User: The target is an SH3 domain-containing protein from Salipaludibacillus.

Target sequence: MVGYYISLRKFSHPVRCLGRKGTPSASLHIKAGDVIEVTNDCKLFKGAGWFFMVEVNGKNCGFIAHEELVNYLNDKKLVTMLDIELHINYLKYKLDLALDERNKVCFNAYTKKLTDYLILKTELEKYAVKKEFFSFV

Starting minibinder: DLSAIERAEEALDRIESSDLSPEEIKERRKAVLESILEKFEDRLLKYLPEAYEILMSRIDSPSGEELRSVIRFLIDFFSE

The predicted pose of the binder on its target:
């Protein structure tokens, strides 16, 4: 679970204040292209499970439940660098097919998706590569 | 071919629910990734050679999240 992720789309995460009475007090608003670091700072809360400290675009944003992080991955709201790289390769293949078939609608759609993914890759590289250079595990 | 992907997903589920040591988990994840790559190698090299190279670079120590990403990618690519 520890590592770097990037958001594919806008969504809100309900935030709980850890160590307080369990009143949900706010929402964390995540936008497409936000880089989420799940850190190794984790805590077990009785009746609620494991929580991980996260940073959004380099800013500490508190703890998120492991179960919610897994849900965001399963829903493809958050993805890894591997997800991005594989999907860029897939989109290049689909663009070549659209060109061969002279399918302008598909070509335009896949071009837009490829452009979006290339931007996401660039954003994620700003954080993941620099942190790994300084011995991040 | 989709059945091979489904078997790999089931194998990951068993690994994640097991009482294996961290070292045993890593070895079993590597075996799952190697099996997937062996099964789809010819098609990946034919259609997505860059994707194949990316996957080979991760074969020594794949994470559980990375393996699930590979499985979802293969489903998307081969199921259309």
């Amino acid at each position: 679970m520890v590592g770097y992720y990037i958001s594919l789309r806008k969504f809100s995460h309900p935030v709980r204040c850890l160590g307080r009475k369990g009143t949900p007090s706010a929402s964390l608003h995540i936008k497409a292209g936000d880089v989420i670091e799940v850190t190794n700072d984790c805590k077990l809360f009785k009746g609620a499970g494991w929580f991980f400290m996260v940073e959004v675009n380099g800013k500490n944003c508190g703890f998120i439940a492991h179960e919610e992080l897994v849900n965001y991955l399963n829903d493809k709201k958050l993805v890894t660098m591997l997800d991005i790289e594989l999907h860029i390769n897939y989109l290049k293949y689909k663009l070549d097919l659209a060109l061969d078939e002279r399918n302008k609608v598909c070509f335009n759609a896949y071009t837009k998706k490829l452009t979006d993914y290339l931007i996401l890759k660039t954003e994620l590289e700003k954080y993941a590569v620099k942190k790994e250079f300084f011995s991040f595990v | 071919d989709l059945s091979a992907i489904e078997r790999a997903e089931e194998a990951l589920d068993r690994i994640e629910s097991s009482d294996l040591s961290p070292e045993e988990i890593k070895e079993r994840r590597k075996a799952v990734l190697e099996s997937i790559l062996e099964k789809f190698e010819d098609r990946l090299l034919k259609y997505l050679p860059e994707a194949y190279e990316i996957l080979m670079s991760r074969i020594d120590s794949p994470s559980g999240e990375e393996l699930r990403s590979v499985i979802r990618f293969l489903i998307d690519f081969f199921s259309e």

Advisor: Every structure and binding effect described here is computed, not measured.

User: The first candidate carries L48→H and E50→N. Binder loop residue L48 rests against target Y93, while E50, in helix 3, grazes target N89 and K92. Claim: this candidate and its parent, the starting design, are predicted to bind about equally. True or false?

Advisor: False; the candidate is predicted to bind worse, so the parent stays. Its placement is too uncertain to assign contacts. Losing a greasy side chain beside Y93 or a negative charge near K92 could each explain this.

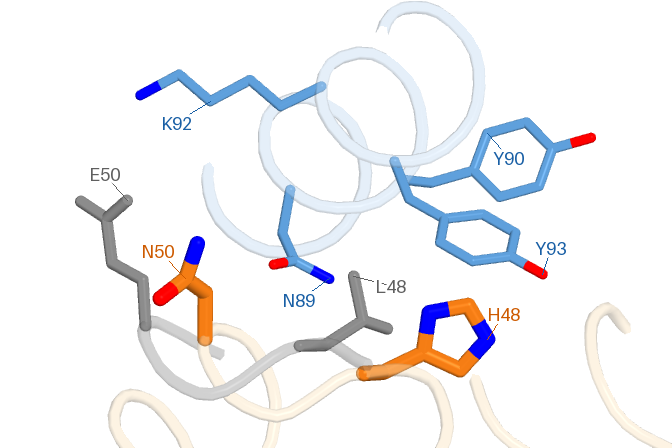
L48→H and E50→N near target N89, Y90, K92 and Y93, with old side chains gray, new ones orange and target residues blue. Each close-up shows one of several predicted models, with close polar atoms joined by dashes; the text goes by what most predictions agree on, which may be fewer bonds.

User: Binder I54 brushes target L82 and E85, L55 leans on L86, and F73, in helix 4, lies against L86 and Y90. How would I54→V, L55→E and F73→E fare together?

Advisor: Likely worse than the parent, with no reliable binding arrangement. Putting two carboxylates against a hydrophobic patch is probably costly, though no single mutation can be blamed.

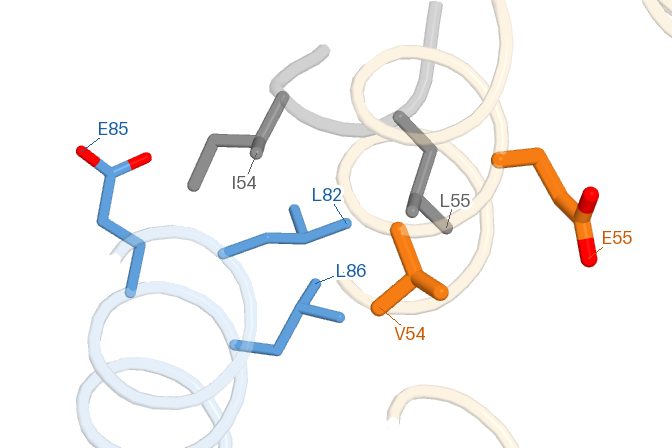
I54→V and L55→E near target L82, E85 and L86, with the candidate laid onto the parent's pose.

User: Binder L48 touches target Y93, and A51, in helix 3, sits against N89. True or false: L48→W with A51→F strengthens predicted binding.

Advisor: False; predicted binding gets weaker, and the new contacts are uncertain. Aromatic rings offer more surface, but these two may be too bulky for their places.

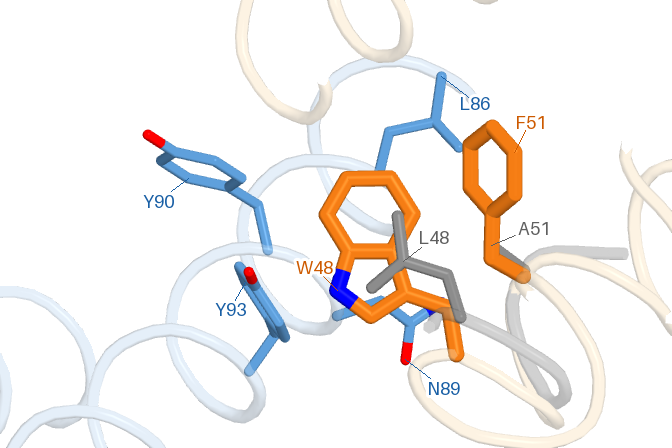
L48→W and A51→F near target L86, N89, Y90 and Y93.

User: Next come I54→T and D76→Y. Binder I54 skims target L82 and E85, and binder D76 forms a salt bridge with target K76. Is the predicted binding about equal to the parent's?

Advisor: No, it is predicted to be worse, and no dependable pose emerges. Tyrosine cannot keep the salt bridge, and threonine offers less nonpolar surface; either might matter.

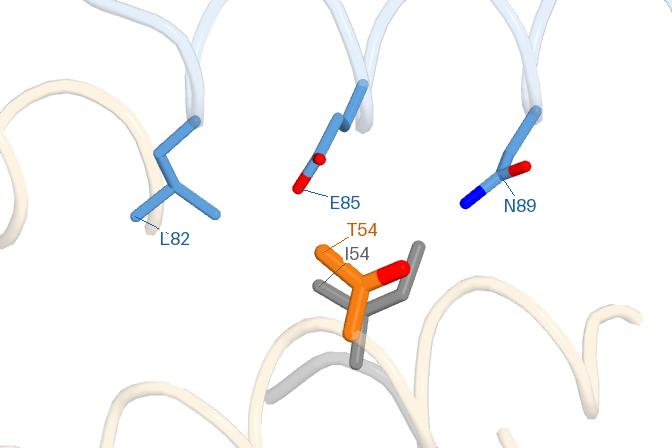
I54→T near target L82, E85 and N89.

User: Binder L55 contacts target L86. In helix 4, E65 hydrogen-bonds to the backbone of target M1 and E66 lies against L82. Were the binder to carry L55→F, E65→A and E66→K, how would it fare?

Advisor: Likely worse than the parent. With the docking uncertain, crowding at L86, loss of the hydrogen bond and the charge reversal all remain possible causes.

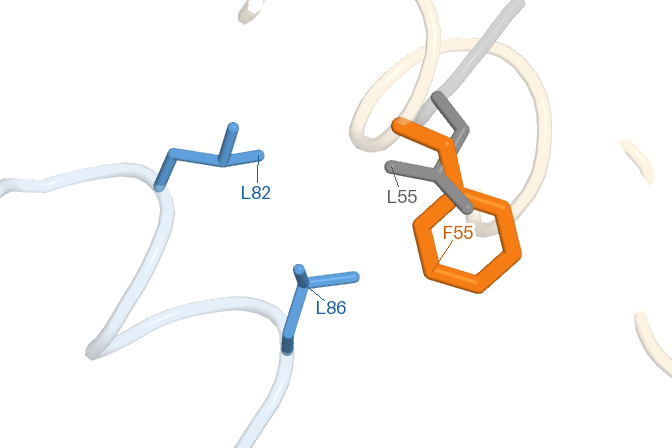
L55→F near target L82 and L86, with the candidate laid onto the parent's pose.

User: Binder E66 touches target L82, and F77, in helix 4, nestles against Y90 and Y93. True or false: E66→R with F77→I improves predicted binding.

Advisor: False; predicted binding weakens, without a trustworthy pose. Isoleucine may cover the two tyrosines less well than a flat ring does, but the charge reversal could also contribute.

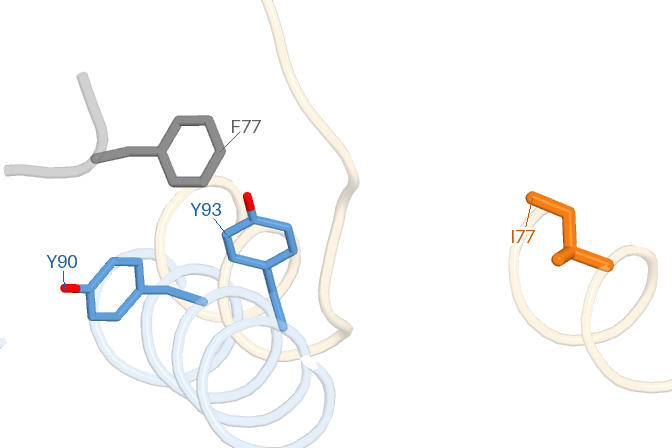
F77→I near target Y90 and Y93, with the candidate laid onto the parent's pose.

User: Neither I5, in binder helix 1, nor L67, in helix 4, keeps a steady contact with the target. Claim: I5→L with L67→I leaves predicted binding about the same.

Advisor: False; this candidate is predicted to bind better and becomes the parent. Both positions stay off the interface, yet binder E50 and R58 gain salt bridges to target K92 and E85, respectively, and L55 reaches L82. Altered packing inside the binder may reposition its helices.

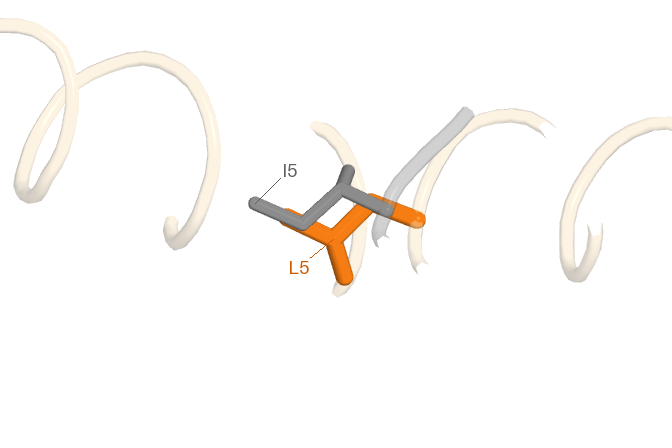
I5→L, with no target residue close enough to be drawn.

User: Binder E41, in helix 2, has no lasting target contact either. How would E41→K fare against the new parent?

Advisor: Likely better, and it is carried forward. K41 makes no steady target contact, and the salt bridge from binder E50 to target K92 disappears, so the contacts do not explain the gain.

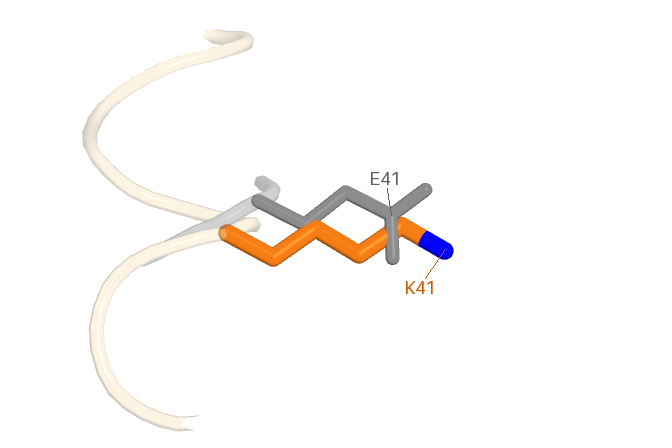
E41→K, with no target residue near enough to be shown.

User: Binder Y47, in helix 2, rests on target Y93, while loop residue P62 has no steady contact. True or false: Y47→L with P62→L strengthens predicted binding.

Advisor: True, predicted binding improves, making this the parent. L47 only grazes Y93, and L62 brushes target L82. Binder E50 regains target K92, R68 hydrogen-bonds to N74, and V70 settles against L82, while L55 loses L82 and L86. Replacing proline might let helix 4 sit differently, but the two mutations are not separated.

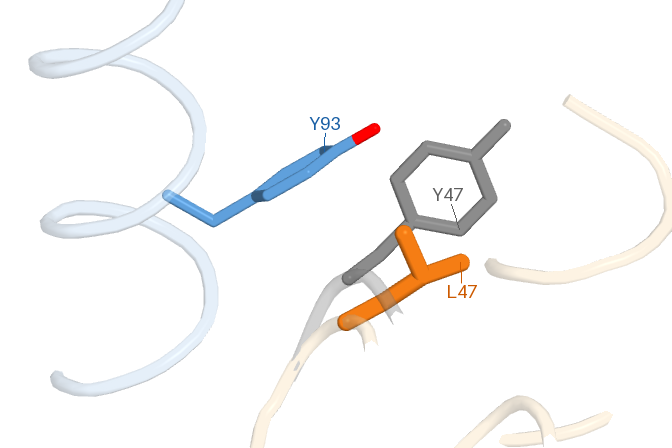
Y47→L beside target Y93.

User: Binder A51 sits against target N89. Claim: A51→E alone and the parent are predicted to bind about equally.

Advisor: False; the candidate is predicted to bind far worse, and it has no convincing pose. The helices probably approach so closely here that a methyl group fits but a longer, charged side chain does not.

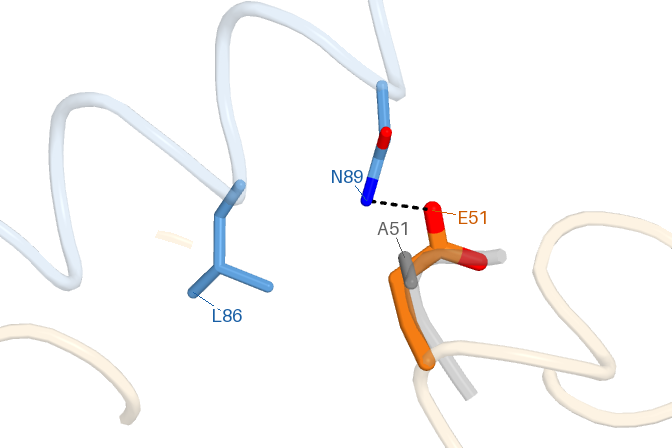
A51→E near target L86 and N89.

User: Binder L62 lightly touches target L82, and F73 lies against L86 and Y90. What would L62→Y with F73→W do?

Advisor: It would likely bind far worse than the parent. Y62 presses against L82 and binder L55 recovers L86, but W73 holds L86 without Y90, and E50 loses its salt bridge to target K92. Tryptophan may fit the site poorly, although Y62 could share the blame.

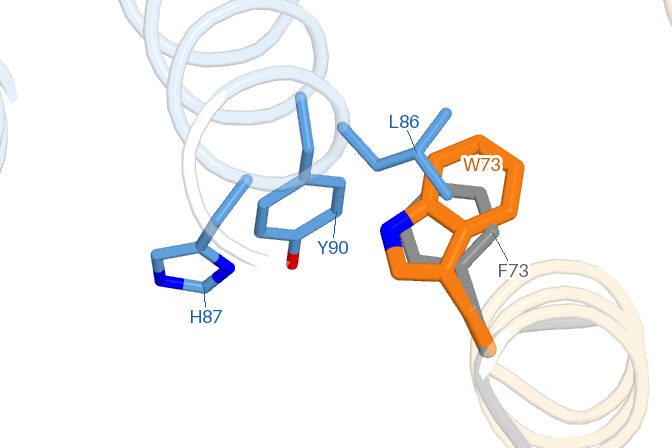
F73→W near target L86, H87 and Y90.

User: Binder L47 grazes target Y93, I54 now leans on E85, and L55 has no steady contact. True or false: L47→Y, I54→R and L55→V together strengthen predicted binding.

Advisor: True, predicted binding improves, and all three are kept. The restored Y47 rests on Y93, R54 lies along target L82 and E85 and forms a salt bridge with E85, and V55 meets L86. Binder L48 shifts from Y93 to N89 and Y90, and E50 gains a backbone hydrogen bond with N89. Arginine plausibly suits its place by offering both a nonpolar stem and a positive tip, though the credit belongs to the set.

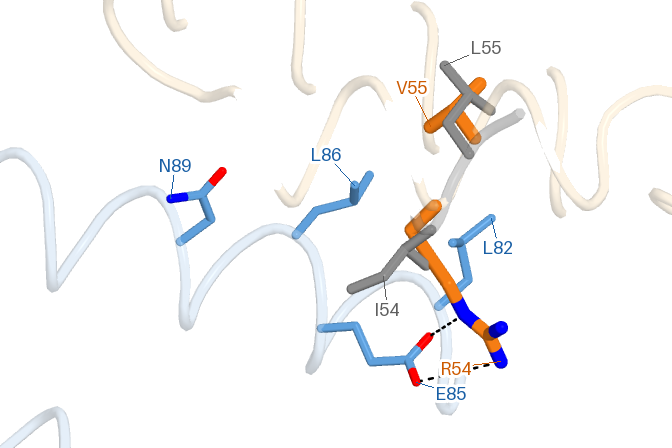
I54→R and L55→V near target L82, E85, L86 and N89.

User: Binder A51 now touches target L86 and N89, with a backbone hydrogen bond to N89. R54 touches L82 and pairs with E85, and F73 covers L86 and Y90. Does A51→R with R54→Y and F73→K leave predicted binding about equal?

Advisor: No, it is predicted to be far worse, with no credible placement. The candidate enlarges a snug position, removes a salt bridge and puts charge on a hydrophobic patch, any of which could hurt.

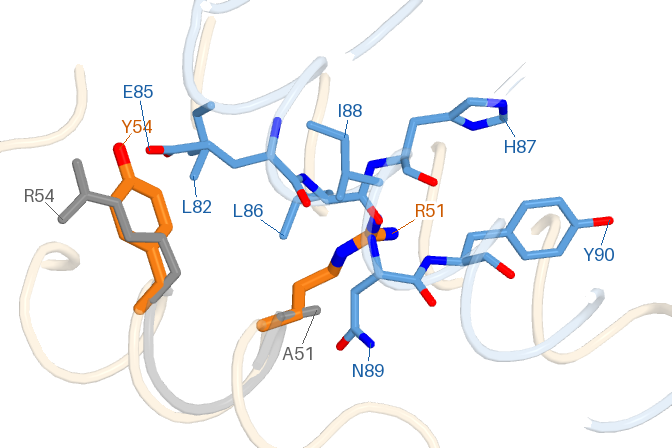
A51→R and R54→Y near target L82, E85, L86, N89 and Y90, with the candidate laid onto the parent's pose.

User: Binder E66 now only brushes target T80 and L82. How would E66→D compare with the parent?

Advisor: Likely worse. D66 sits against L82 and binder E50 against target K92, but L48 loses Y90, V55 loses L86 and L62 loses L82. The charge is unchanged, so the shorter side chain may shift the binder at the expense of hydrophobic contacts.

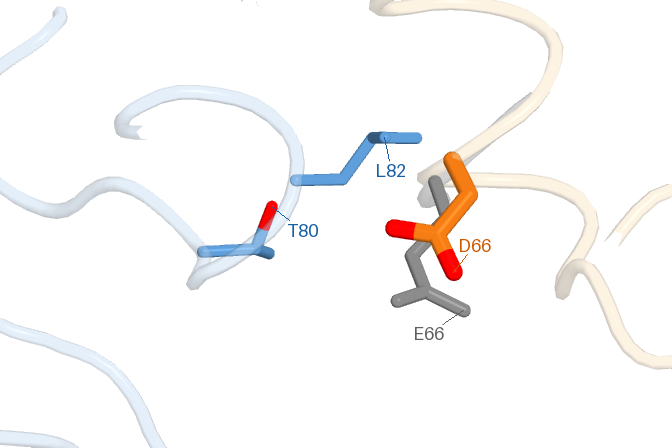
E66→D near target T80 and L82.

User: Binder A51 fits against target L86 and N89, and E66 skims T80 and L82. True or false: A51→D with E66→K strengthens predicted binding.

Advisor: False; predicted binding is far weaker, and the contacts cannot be read reliably. This echoes A51→E and suggests little tolerance for a carboxylate there, though K66 may add to the loss.

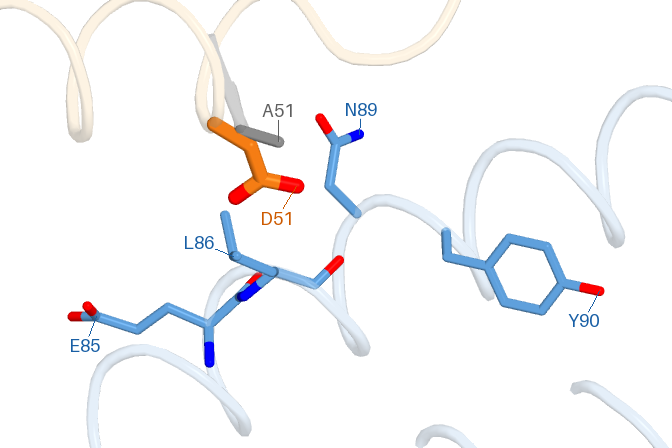
A51→D near target E85, L86, N89 and Y90, with the candidate laid onto the parent's pose.

User: In binder helix 4, E65 lies against target M1 and R72 just reaches target K76. Claim: E65→H with R72→K is predicted to bind about as well as the parent.

Advisor: False; it is predicted to bind better and becomes the parent. H65 rests on target L73, while K72 has no steady contact. Binder E66 settles against target L82 and R68 against N74, though A51 loses L86 and L62 loses L82. A histidine ring may suit the leucine surface, but its effect is not isolated.

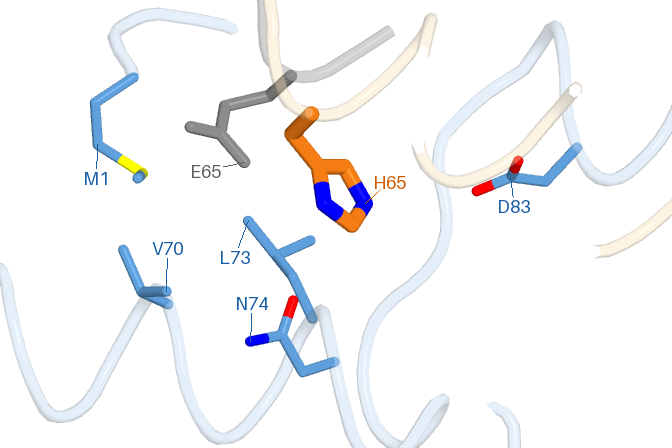
E65→H near target M1, V70, L73, N74 and D83.

User: Binder F73 still covers target L86 and Y90. Were the binder to carry F73→N, how would it fare?

Advisor: Likely far worse than the parent, with no well-defined pose. A small polar amide probably cannot replace the ring's hydrophobic contact with both residues.

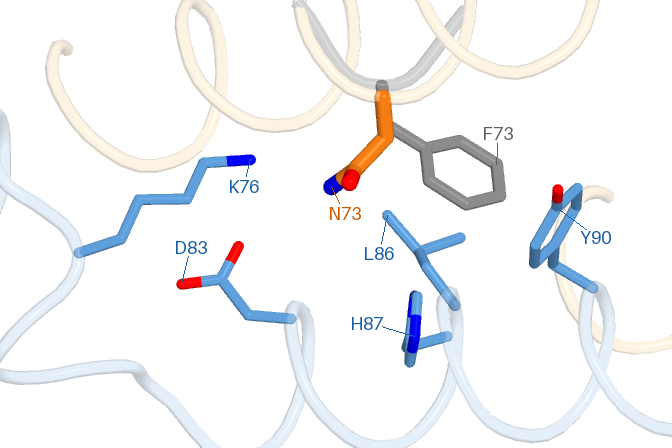
F73→N near target K76, D83, L86, H87 and Y90.

User: Which design is best overall?

Advisor: The candidate that adds E65→H and R72→K. It is predicted to bind far better than the start, with a confidently modelled interface. It also carries I5→L, E41→K, I54→R, L55→V, P62→L and L67→I, with tyrosine back at 47.

Its sequence: DLSALERAEEALDRIESSDLSPEEIKERRKAVLESILEKFKDRLLKYLPEAYERVMSRIDSLSGHEIRSVIKFLIDFFSE

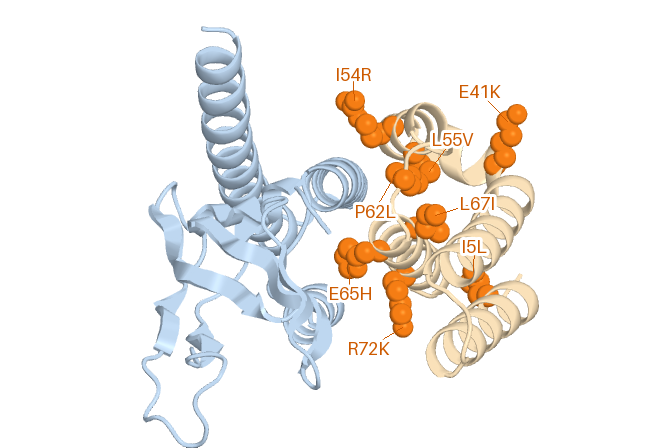
The whole final complex, with the target pale blue, the binder pale orange and side chains that differ from the start as orange spheres.

User: What does this target want from a binder?

Advisor: The predictions favor hydrophobic cover along the target's helical face of L82, L86, Y90 and Y93. Binder F73 spans L86 and Y90, F77 and Y47 bring rings to Y93, and L48, V55 and V70 add aliphatic contact. Position 51 appears to need a small side chain against target N89. The clearest evidence is for F73 and A51, where single mutations bring large predicted losses.

Around that core, the favored design pairs binder R54 with target E85, E50 with K92 and E80 with K94. Binder S69 hydrogen-bonds to target D83 and R68 to N74, while H65 rests on L73. Positions away from the interface can also improve predicted binding.

The predictions argue against charge or bulk at binder position 51, polar residues at 73 and shortening E66 to aspartate. Tryptophan at 73, positive charge at 66 and replacements for L48 or F77 also look unfavorable, though these appear only alongside other mutations.